Client: My target is an ester cyclase from Actinomycetes, possibly one domain of it: MAAGSIPEIETTVRRFYEALTTGDSILVDQALAPEWEAVPPLRSGPGAEGWKTSVAHLRGVFPDLRVTIEDIVFSGDRVVVRSVSRGTHTGELLGVRGTGKQIEFRAIDIHRLENGRIVQTWHLEDYFGIALQIGLTFIPAP

My starting design is a 65-residue minibinder: SKKKDEPRKHPFLIDDGKGLLIVVFEIEDGEPEIKAFDYNDPLFEVPLSEEDEKEAEEIVKKYLE

Predicted structure:
């Protein structure tokens, strides 16, 4: 299955992040295959539809969410993206009502593409950094 | 009393054999209120099993001592 040319791959991958910034579900459909797989799996459900639900929820927490790509690395049918998200903590997150704080959180994604669409994304996010910025303080394990 | 000066929510992790849970508690009227989130997708609250809930309550009680 062909991943596409580098310019086509880059366009597709950038749409994934533009969808987060805009909330536009059309961009999700342009970036993801319908049966797209999140690794680890999302609680919002499978496929591109699950991601649309996650995007909507995240934008409820951060209505002014903006996502910036800091680096893109291409290797065959895979693309590694280092990104930073910024927003105002407005909706409830981790049980914490909106604090009004401007927060910044970073992620690494490894996307695999087939036929011009992302079919799988491995995702790592700095959840501890998010938690600390919204005022949570982790306690030691007993 | 200065309620706003101290954090009231302290997350901790539980490994329930199926994965990590982020557990967050808040003291409400002298009693802890506990919520859990999947470490791998913490946007959505998840239910605690009875076993995990008891473990979380024990940890919270030790914190409050």
């Amino acid at each position: 299955m062909a991943a596409g040319s580098i310019p086509e791959i880059e366009t597709t991958v950038r749409r994934f992040y533009e969808a987060l910034t805009t909330g536009d579900s059309i961009l999700v459909d342009q970036a993801l295959a319908p049966e797209w797989e999140a690794v680890p799996p999302l609680r919002s459900g499978p496929g591109a539809e699950g991601w649309k639900t996650s995007v909507a929820h995240l934008r409820g927490v951060f209505p002014d969410l903006r996502v910036t790509i800091e680096d893109i690395v291409f290797s065959g049918d895979r693309v590694v993206v280092r990104s930073v998200s910024r927003g105002t903590h407005t909706g409830e997150l981790l049980g914490v009502r909106g604090t009004g704080k401007q927060i910044e959180f970073r992620a690494i994604d490894i996307h695999r593409l087939e036929n011009g669409r992302i079919v799988q994304t491995w995702h790592l996010e700095d959840y501890f950094g998010i938690a600390l910025q919204i005022g949570l303080t982790f306690i030691p394990a007993p | 009393s200065k309620k706003k000066d101290e954090p009231r929510k302290h997350p901790f992790l539980i490994d329930d054999g199926k994965g990590l849970l982020i557990v967050v508690f808040e003291i409400e009227d002298g009693e802890p209120e506990i919520k859990a989130f999947d470490y791998n997708d913490p946007l959505f609250e998840v239910p605690l099993s009875e076993e995990d809930e008891k473990e979380a309550e024990e940890i919270v009680k030790k914190y409050l001592e």

Where do they meet?

Consultant: The binder's first strand runs along target residues L136 to I139, its next two strands cover target L94, and a binder loop lies against target R43, H57 and Y127. All structures and binding outcomes here are computed predictions, not measurements.

Client: The first candidate changes H to L at position 10, where histidine touches target I139 and hydrogen-bonds to the T137 backbone. Does that tend to improve or spoil binding?

Consultant: It is predicted to do neither, so the starting design remains the current lead. Leucine keeps the contact with target I139 but loses the hydrogen bond, while binder K9 picks up target V96. These changes may offset each other.

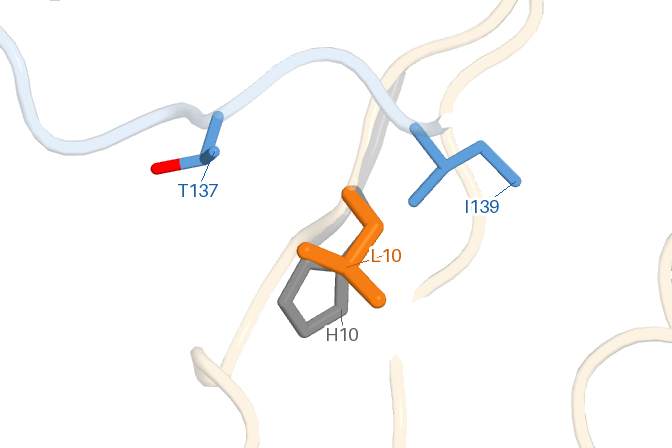
H to L at position 10 beside target T137 and I139, with the old side chain gray, the new one orange and target residues blue. Each close-up shows one of several predicted models, with close polar atoms joined by dashes; only those that persist from model to model count as bonds in the text.

Client: What is your verdict on K to L at position 9 with P to L at position 11? Lysine touches target G95 and L136, hydrogen-bonding to the G95 backbone. Proline rests on target L136, T137 and F138, with a backbone bond to I139.

Consultant: A large hindrance to predicted binding. No reliable binding arrangement emerges. The strand pairing may be disturbed, but either substitution could be responsible.

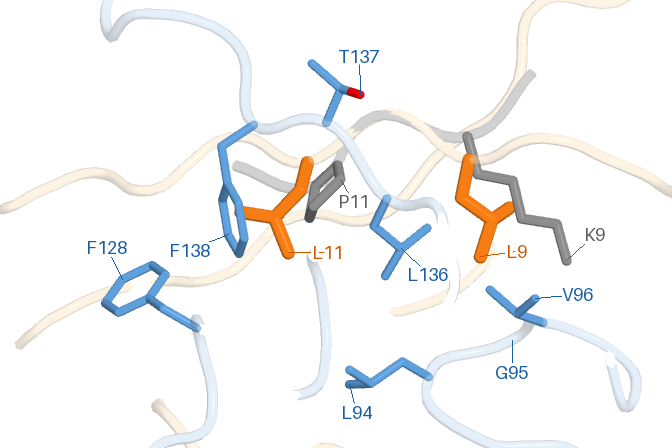
Leucines at positions 9 and 11, overlaid on the earlier pose near target G95, L136 and F138.

Client: Is F to L at position 12 with P to Y at position 42 a gain-of-binding variant? The original residues touch target I139 and Y127, respectively.

Consultant: No, predicted binding falls sharply, and the binder's placement becomes uncertain. Proline may hold the loop in shape, though I cannot separate its loss from that of the phenylalanine.

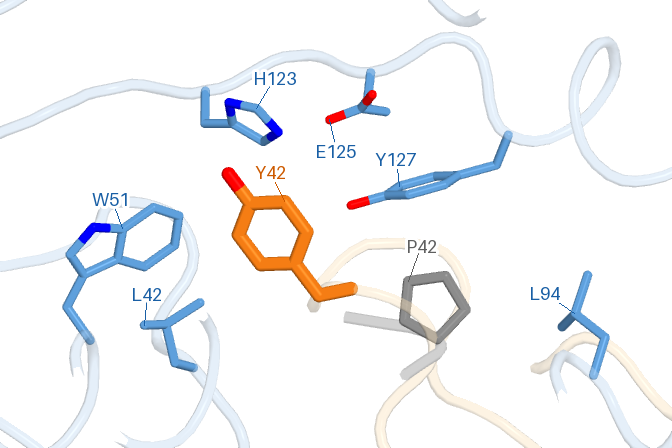
P to Y at position 42, overlaid on the earlier pose near target W51, H123 and Y127.

Client: Do P to I at position 11 and D to Y at position 41 improve or spoil binding? Proline lies along target L136 to I139, while aspartate touches target L42 and R43 and hydrogen-bonds to the R43 backbone.

Consultant: They are expected to spoil it badly, leaving no dependable complex. Replacing a small hydrogen-bonding residue with a bulky ring could unsettle the loop, but isoleucine may also contribute.

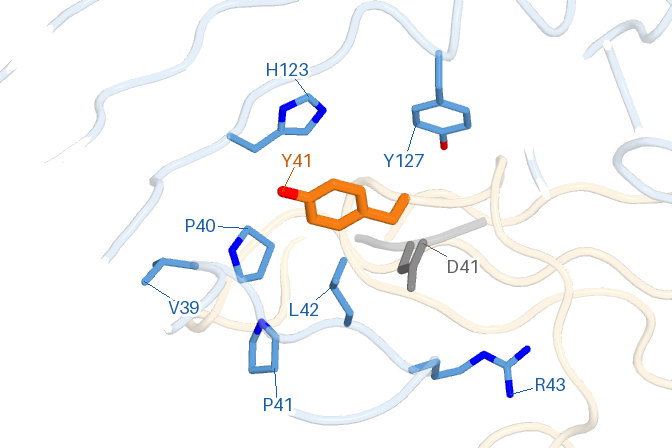
D to Y at position 41, with target P40, L42, R43 and Y127.

Client: Are I to S at position 22 and F to L at position 37 a help or a hindrance? Both original residues touch target L94, and phenylalanine also meets G95.

Consultant: A severe hindrance in the prediction, which finds no convincing fit. Both substitutions reduce the nonpolar surface available to cover target L94, a plausible cause.

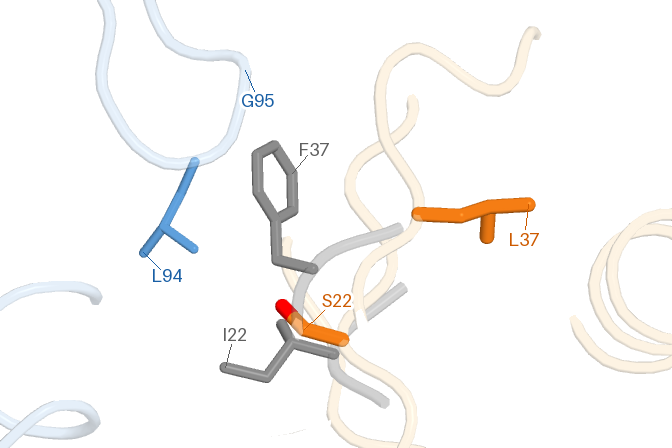
I to S at position 22 and F to L at position 37, overlaid on the earlier pose beside target L94 and G95.

Client: Does F to R at position 12 gain binding? That ring rests against target I139.

Consultant: No, it loses predicted binding. Arginine touches target I139 and A141 and hydrogen-bonds to the P140 backbone, but binder P11 loses its backbone bond to target I139. That loss may outweigh the additions.

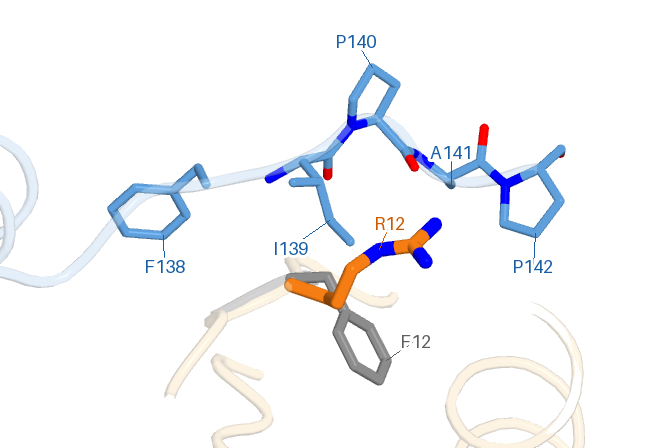
F to R at position 12, alongside target F138 to P142.

Client: Would I to V at position 22 with L to V at position 43 improve or spoil things? Isoleucine touches target L94. Leucine touches target H57 and L58, and its backbone hydrogen-bonds to H57.

Consultant: They tend to spoil modelled binding. Both valines keep the packing partners, and binder V22, Y39 and P42 gain contacts with target F138, Y127 and L94, respectively. However, the hydrogen bond to target H57 disappears, and the shorter side chains may fit less snugly.

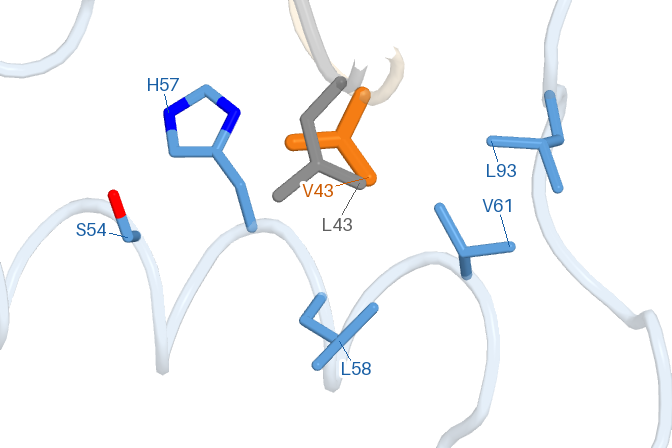
L to V at position 43, near target S54, H57 and L58.

Client: How do you judge D to L at position 41 with I to V at position 59? Aspartate bonds to the target's R43 backbone, and isoleucine, on the binder's helix, touches target P142.

Consultant: A major predicted hindrance, with no trustworthy placement. Leucine's side chain cannot replace aspartate's hydrogen bond, which may matter, although the helix changes too.

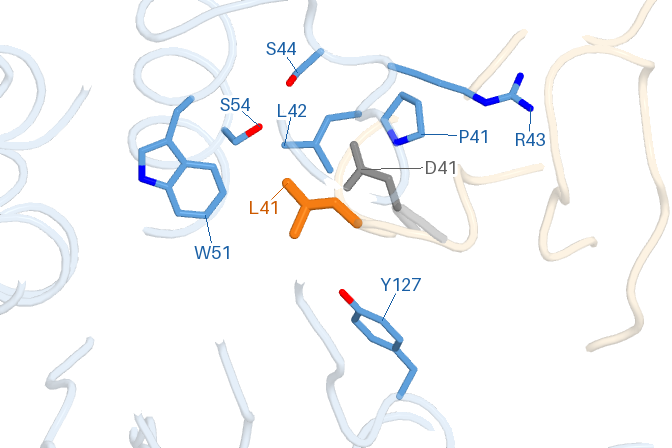
D to L at position 41, with target L42, R43 and S44.

Client: Should F to D at position 37 with D to A at position 41 count as a gain? Phenylalanine covers target L94 and G95, and aspartate meets target L42 and R43.

Consultant: No, the computed loss is large, and the binder has no clear position. Putting a charge beside a leucine and removing a hydrogen-bonding group could each be costly.

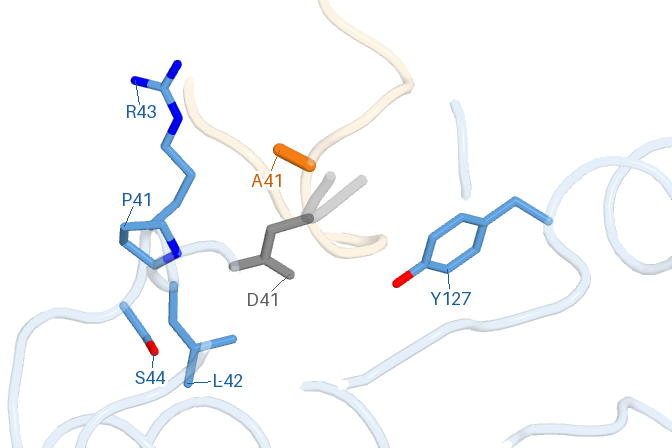
D to A at position 41, overlaid on the earlier pose near target L42 and R43.

Client: Does Y to F at position 39 improve or spoil binding? This loop tyrosine only grazes target Y127 and F128.

Consultant: It seems to do neither in the prediction, so the starting design is still the current lead. Phenylalanine settles against target F128, and the hydroxyl appears dispensable.

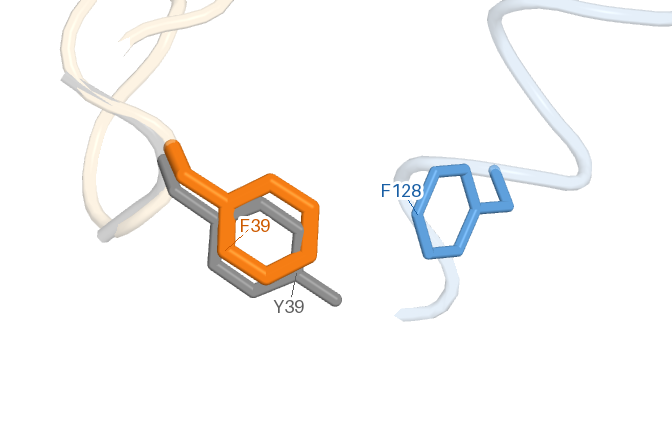
Y to F at position 39, beside target F128.

Client: What is your verdict on P to F at position 11 with F to R at position 12? Proline touches target L136, T137 and F138, and the original phenylalanine touches target I139.

Consultant: A help to predicted binding, and this candidate becomes the current lead. Binder F11 keeps proline's partners, reaches target F128, A131 and L132, and makes backbone bonds with both T137 and I139. Binder R12 touches target A141 and bonds to the P140 backbone. Binder L13 and V24 gain packing, though binder H10 loses its hydrogen bond and I59 leaves target P142.

Since the arginine alone is unfavorable, F11 probably drives the gain. Its ring can fill a hydrophobic patch, and its backbone offers the NH that proline lacks. Leucine and isoleucine offer that too, so their candidates may suffer from the missing ring or from their accompanying substitutions.

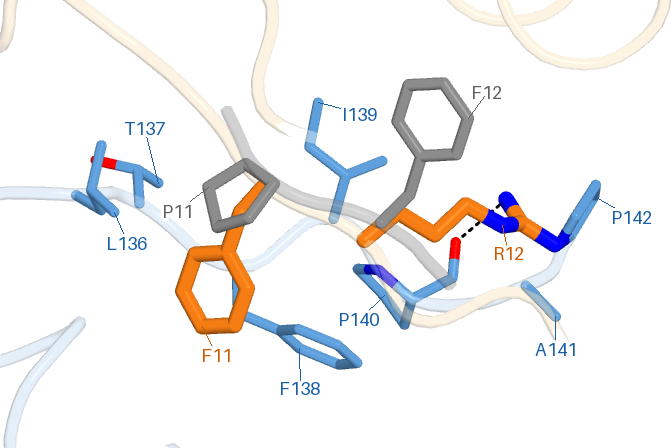
P to F at position 11 and F to R at position 12, along target L136 to P142.

Client: On that lead, does V to A at position 46 gain binding? This loop valine leans on target R43.

Consultant: No, expected binding drops steeply, and no credible complex forms. This lone substitution suggests that valine's extra carbons support the target arginine's side chain or brace the binder loop.

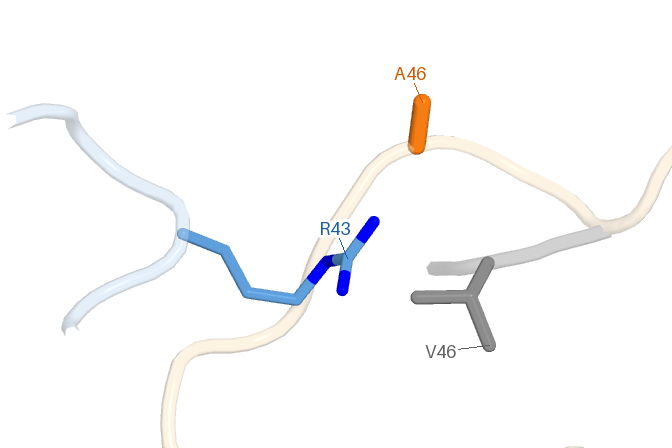
V to A at position 46, overlaid on the earlier pose beside target R43.

Client: Does I to W at position 14 improve or spoil binding? This first-strand isoleucine has no consistent target contact.

Consultant: Neither, as modelled, so isoleucine stays. Tryptophan also fails to engage the target, which probably explains the indifference.

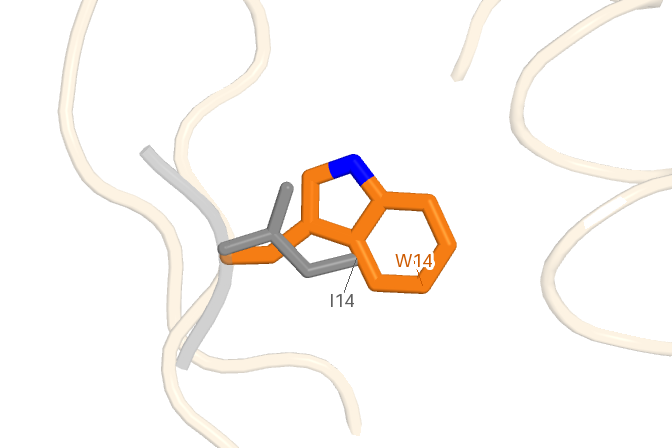
I to W at position 14, with no target residue near enough to draw.

Client: Is F to V at position 37 a help or a hindrance? In the current lead, that ring sits on target L94.

Consultant: A large predicted hindrance. Valine makes no lasting target contact, and the binder shifts. Binder V24 and A36 now meet target L94, but binder K35 loses its salt bridge to target E92, and binder R12 its bond to target P140. The ring seems to help position the whole sheet.

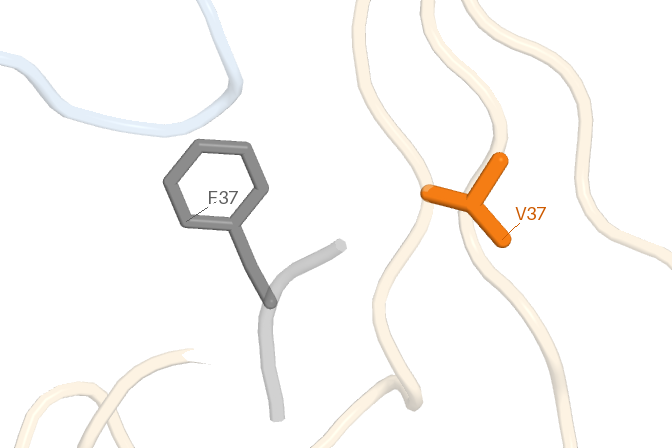
F to V at position 37, with the old binder overlaid on the new pose and no target residue near enough to draw.

Client: Is H to L at position 10 a gain in the current lead? Here histidine touches target T137 and I139.

Consultant: Yes, it gains predicted binding and joins the current lead. Leucine keeps both contacts, while binder K9, V60 and Y63 gain target V96, I139 and P140, respectively. The same substitution is neutral in the starting design, where it costs a hydrogen bond. Here that bond is already gone, so a more nonpolar side chain may come at little cost.

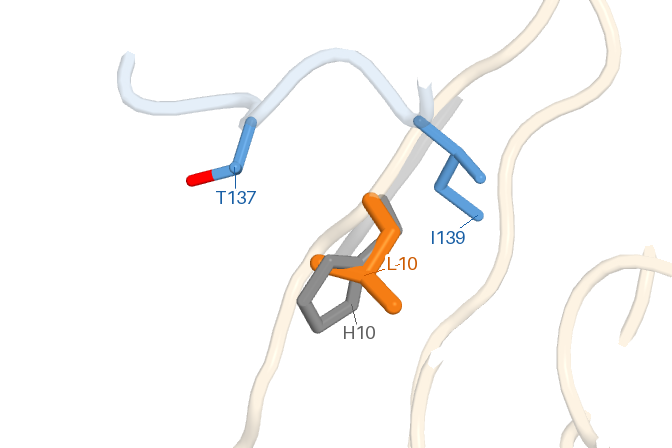
H to L at position 10, beside target T137 and I139.

Client: Do D to M at position 38 and D to Y at position 41 improve or spoil binding? Both aspartates engage target R43, the first by a salt bridge and the second through the arginine's backbone.

Consultant: They are predicted to spoil it greatly, with no reliable placement. Removing both negative charges beside the arginine is a likely cause, though their shares are unknown.

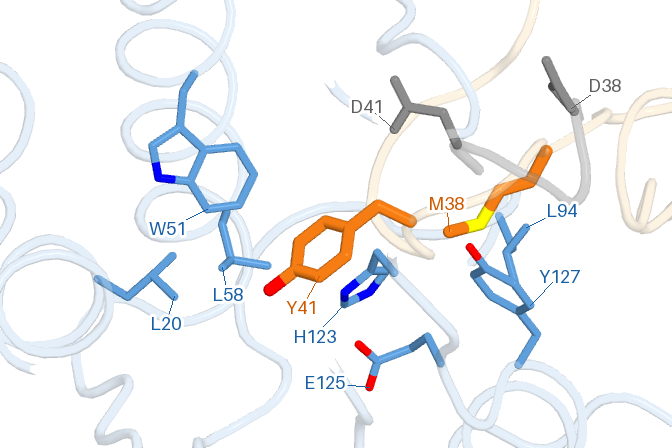
D to M at position 38 and D to Y at position 41, with target W51, L94, H123 and Y127.

Client: How do you judge E to I at position 26 with E to L at position 57? These glutamates, on the second strand and the helix, have no regular target contact.

Consultant: A predicted help, and both enter the current lead. Binder I26 only brushes target G95 and V96, and binder L57 has no steady partner. Elsewhere, binder E28 forms a salt bridge with target R97 and binder K9 meets target L136, while binder R12 leaves target A141. The benefit may be indirect; the new residues' own contacts do not explain it.

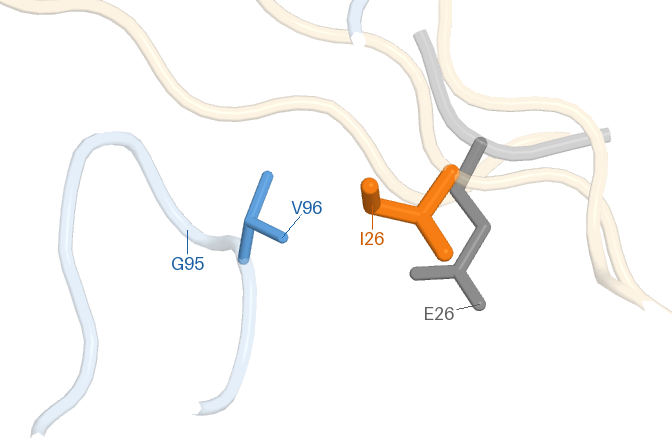
E to I at position 26, near target G95 and V96.

Client: Which design comes out best overall?

Consultant: That one, with far better predicted binding than the start. It carries L10, F11, R12, I26 and L57: SKKKDEPRKLFRLIDDGKGLLIVVFIIEDGEPEIKAFDYNDPLFEVPLSEEDEKEALEIVKKYLE

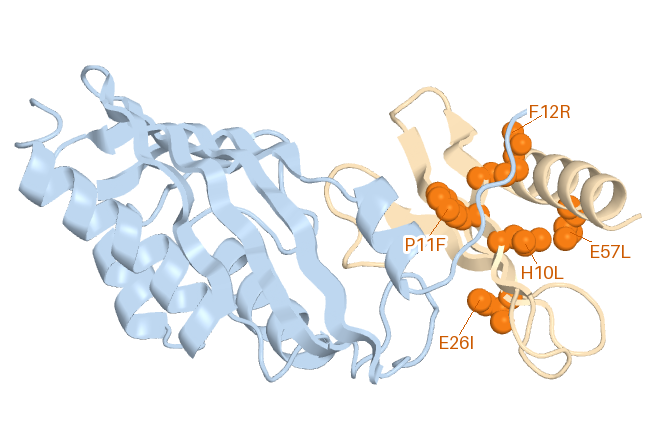
The final complex, with the target pale blue, the binder pale orange and side chains that differ from the start as orange spheres.

Client: So what does this target want from a binder?

Consultant: The predictions favor a first strand that pairs with the target backbone at T137 and I139, with phenylalanine at binder position 11 reaching toward target F128 and L132. Alongside binder F11 and R12, they prefer leucine at position 10. They also favor bulky nonpolar cover for target L94, especially binder F37, and valine at binder position 46 against target R43.

Binder D38 and D41 near that arginine, I22 on the sheet, and P42 and L43 in the loop look worth keeping, as do the added I26 and L57, though all of that rests on paired substitutions. The predictions argue against shrinking binder F37 or V46, stripping the acidic residues that face target R43, or trading a backbone bond along the strand for extra side-chain contacts.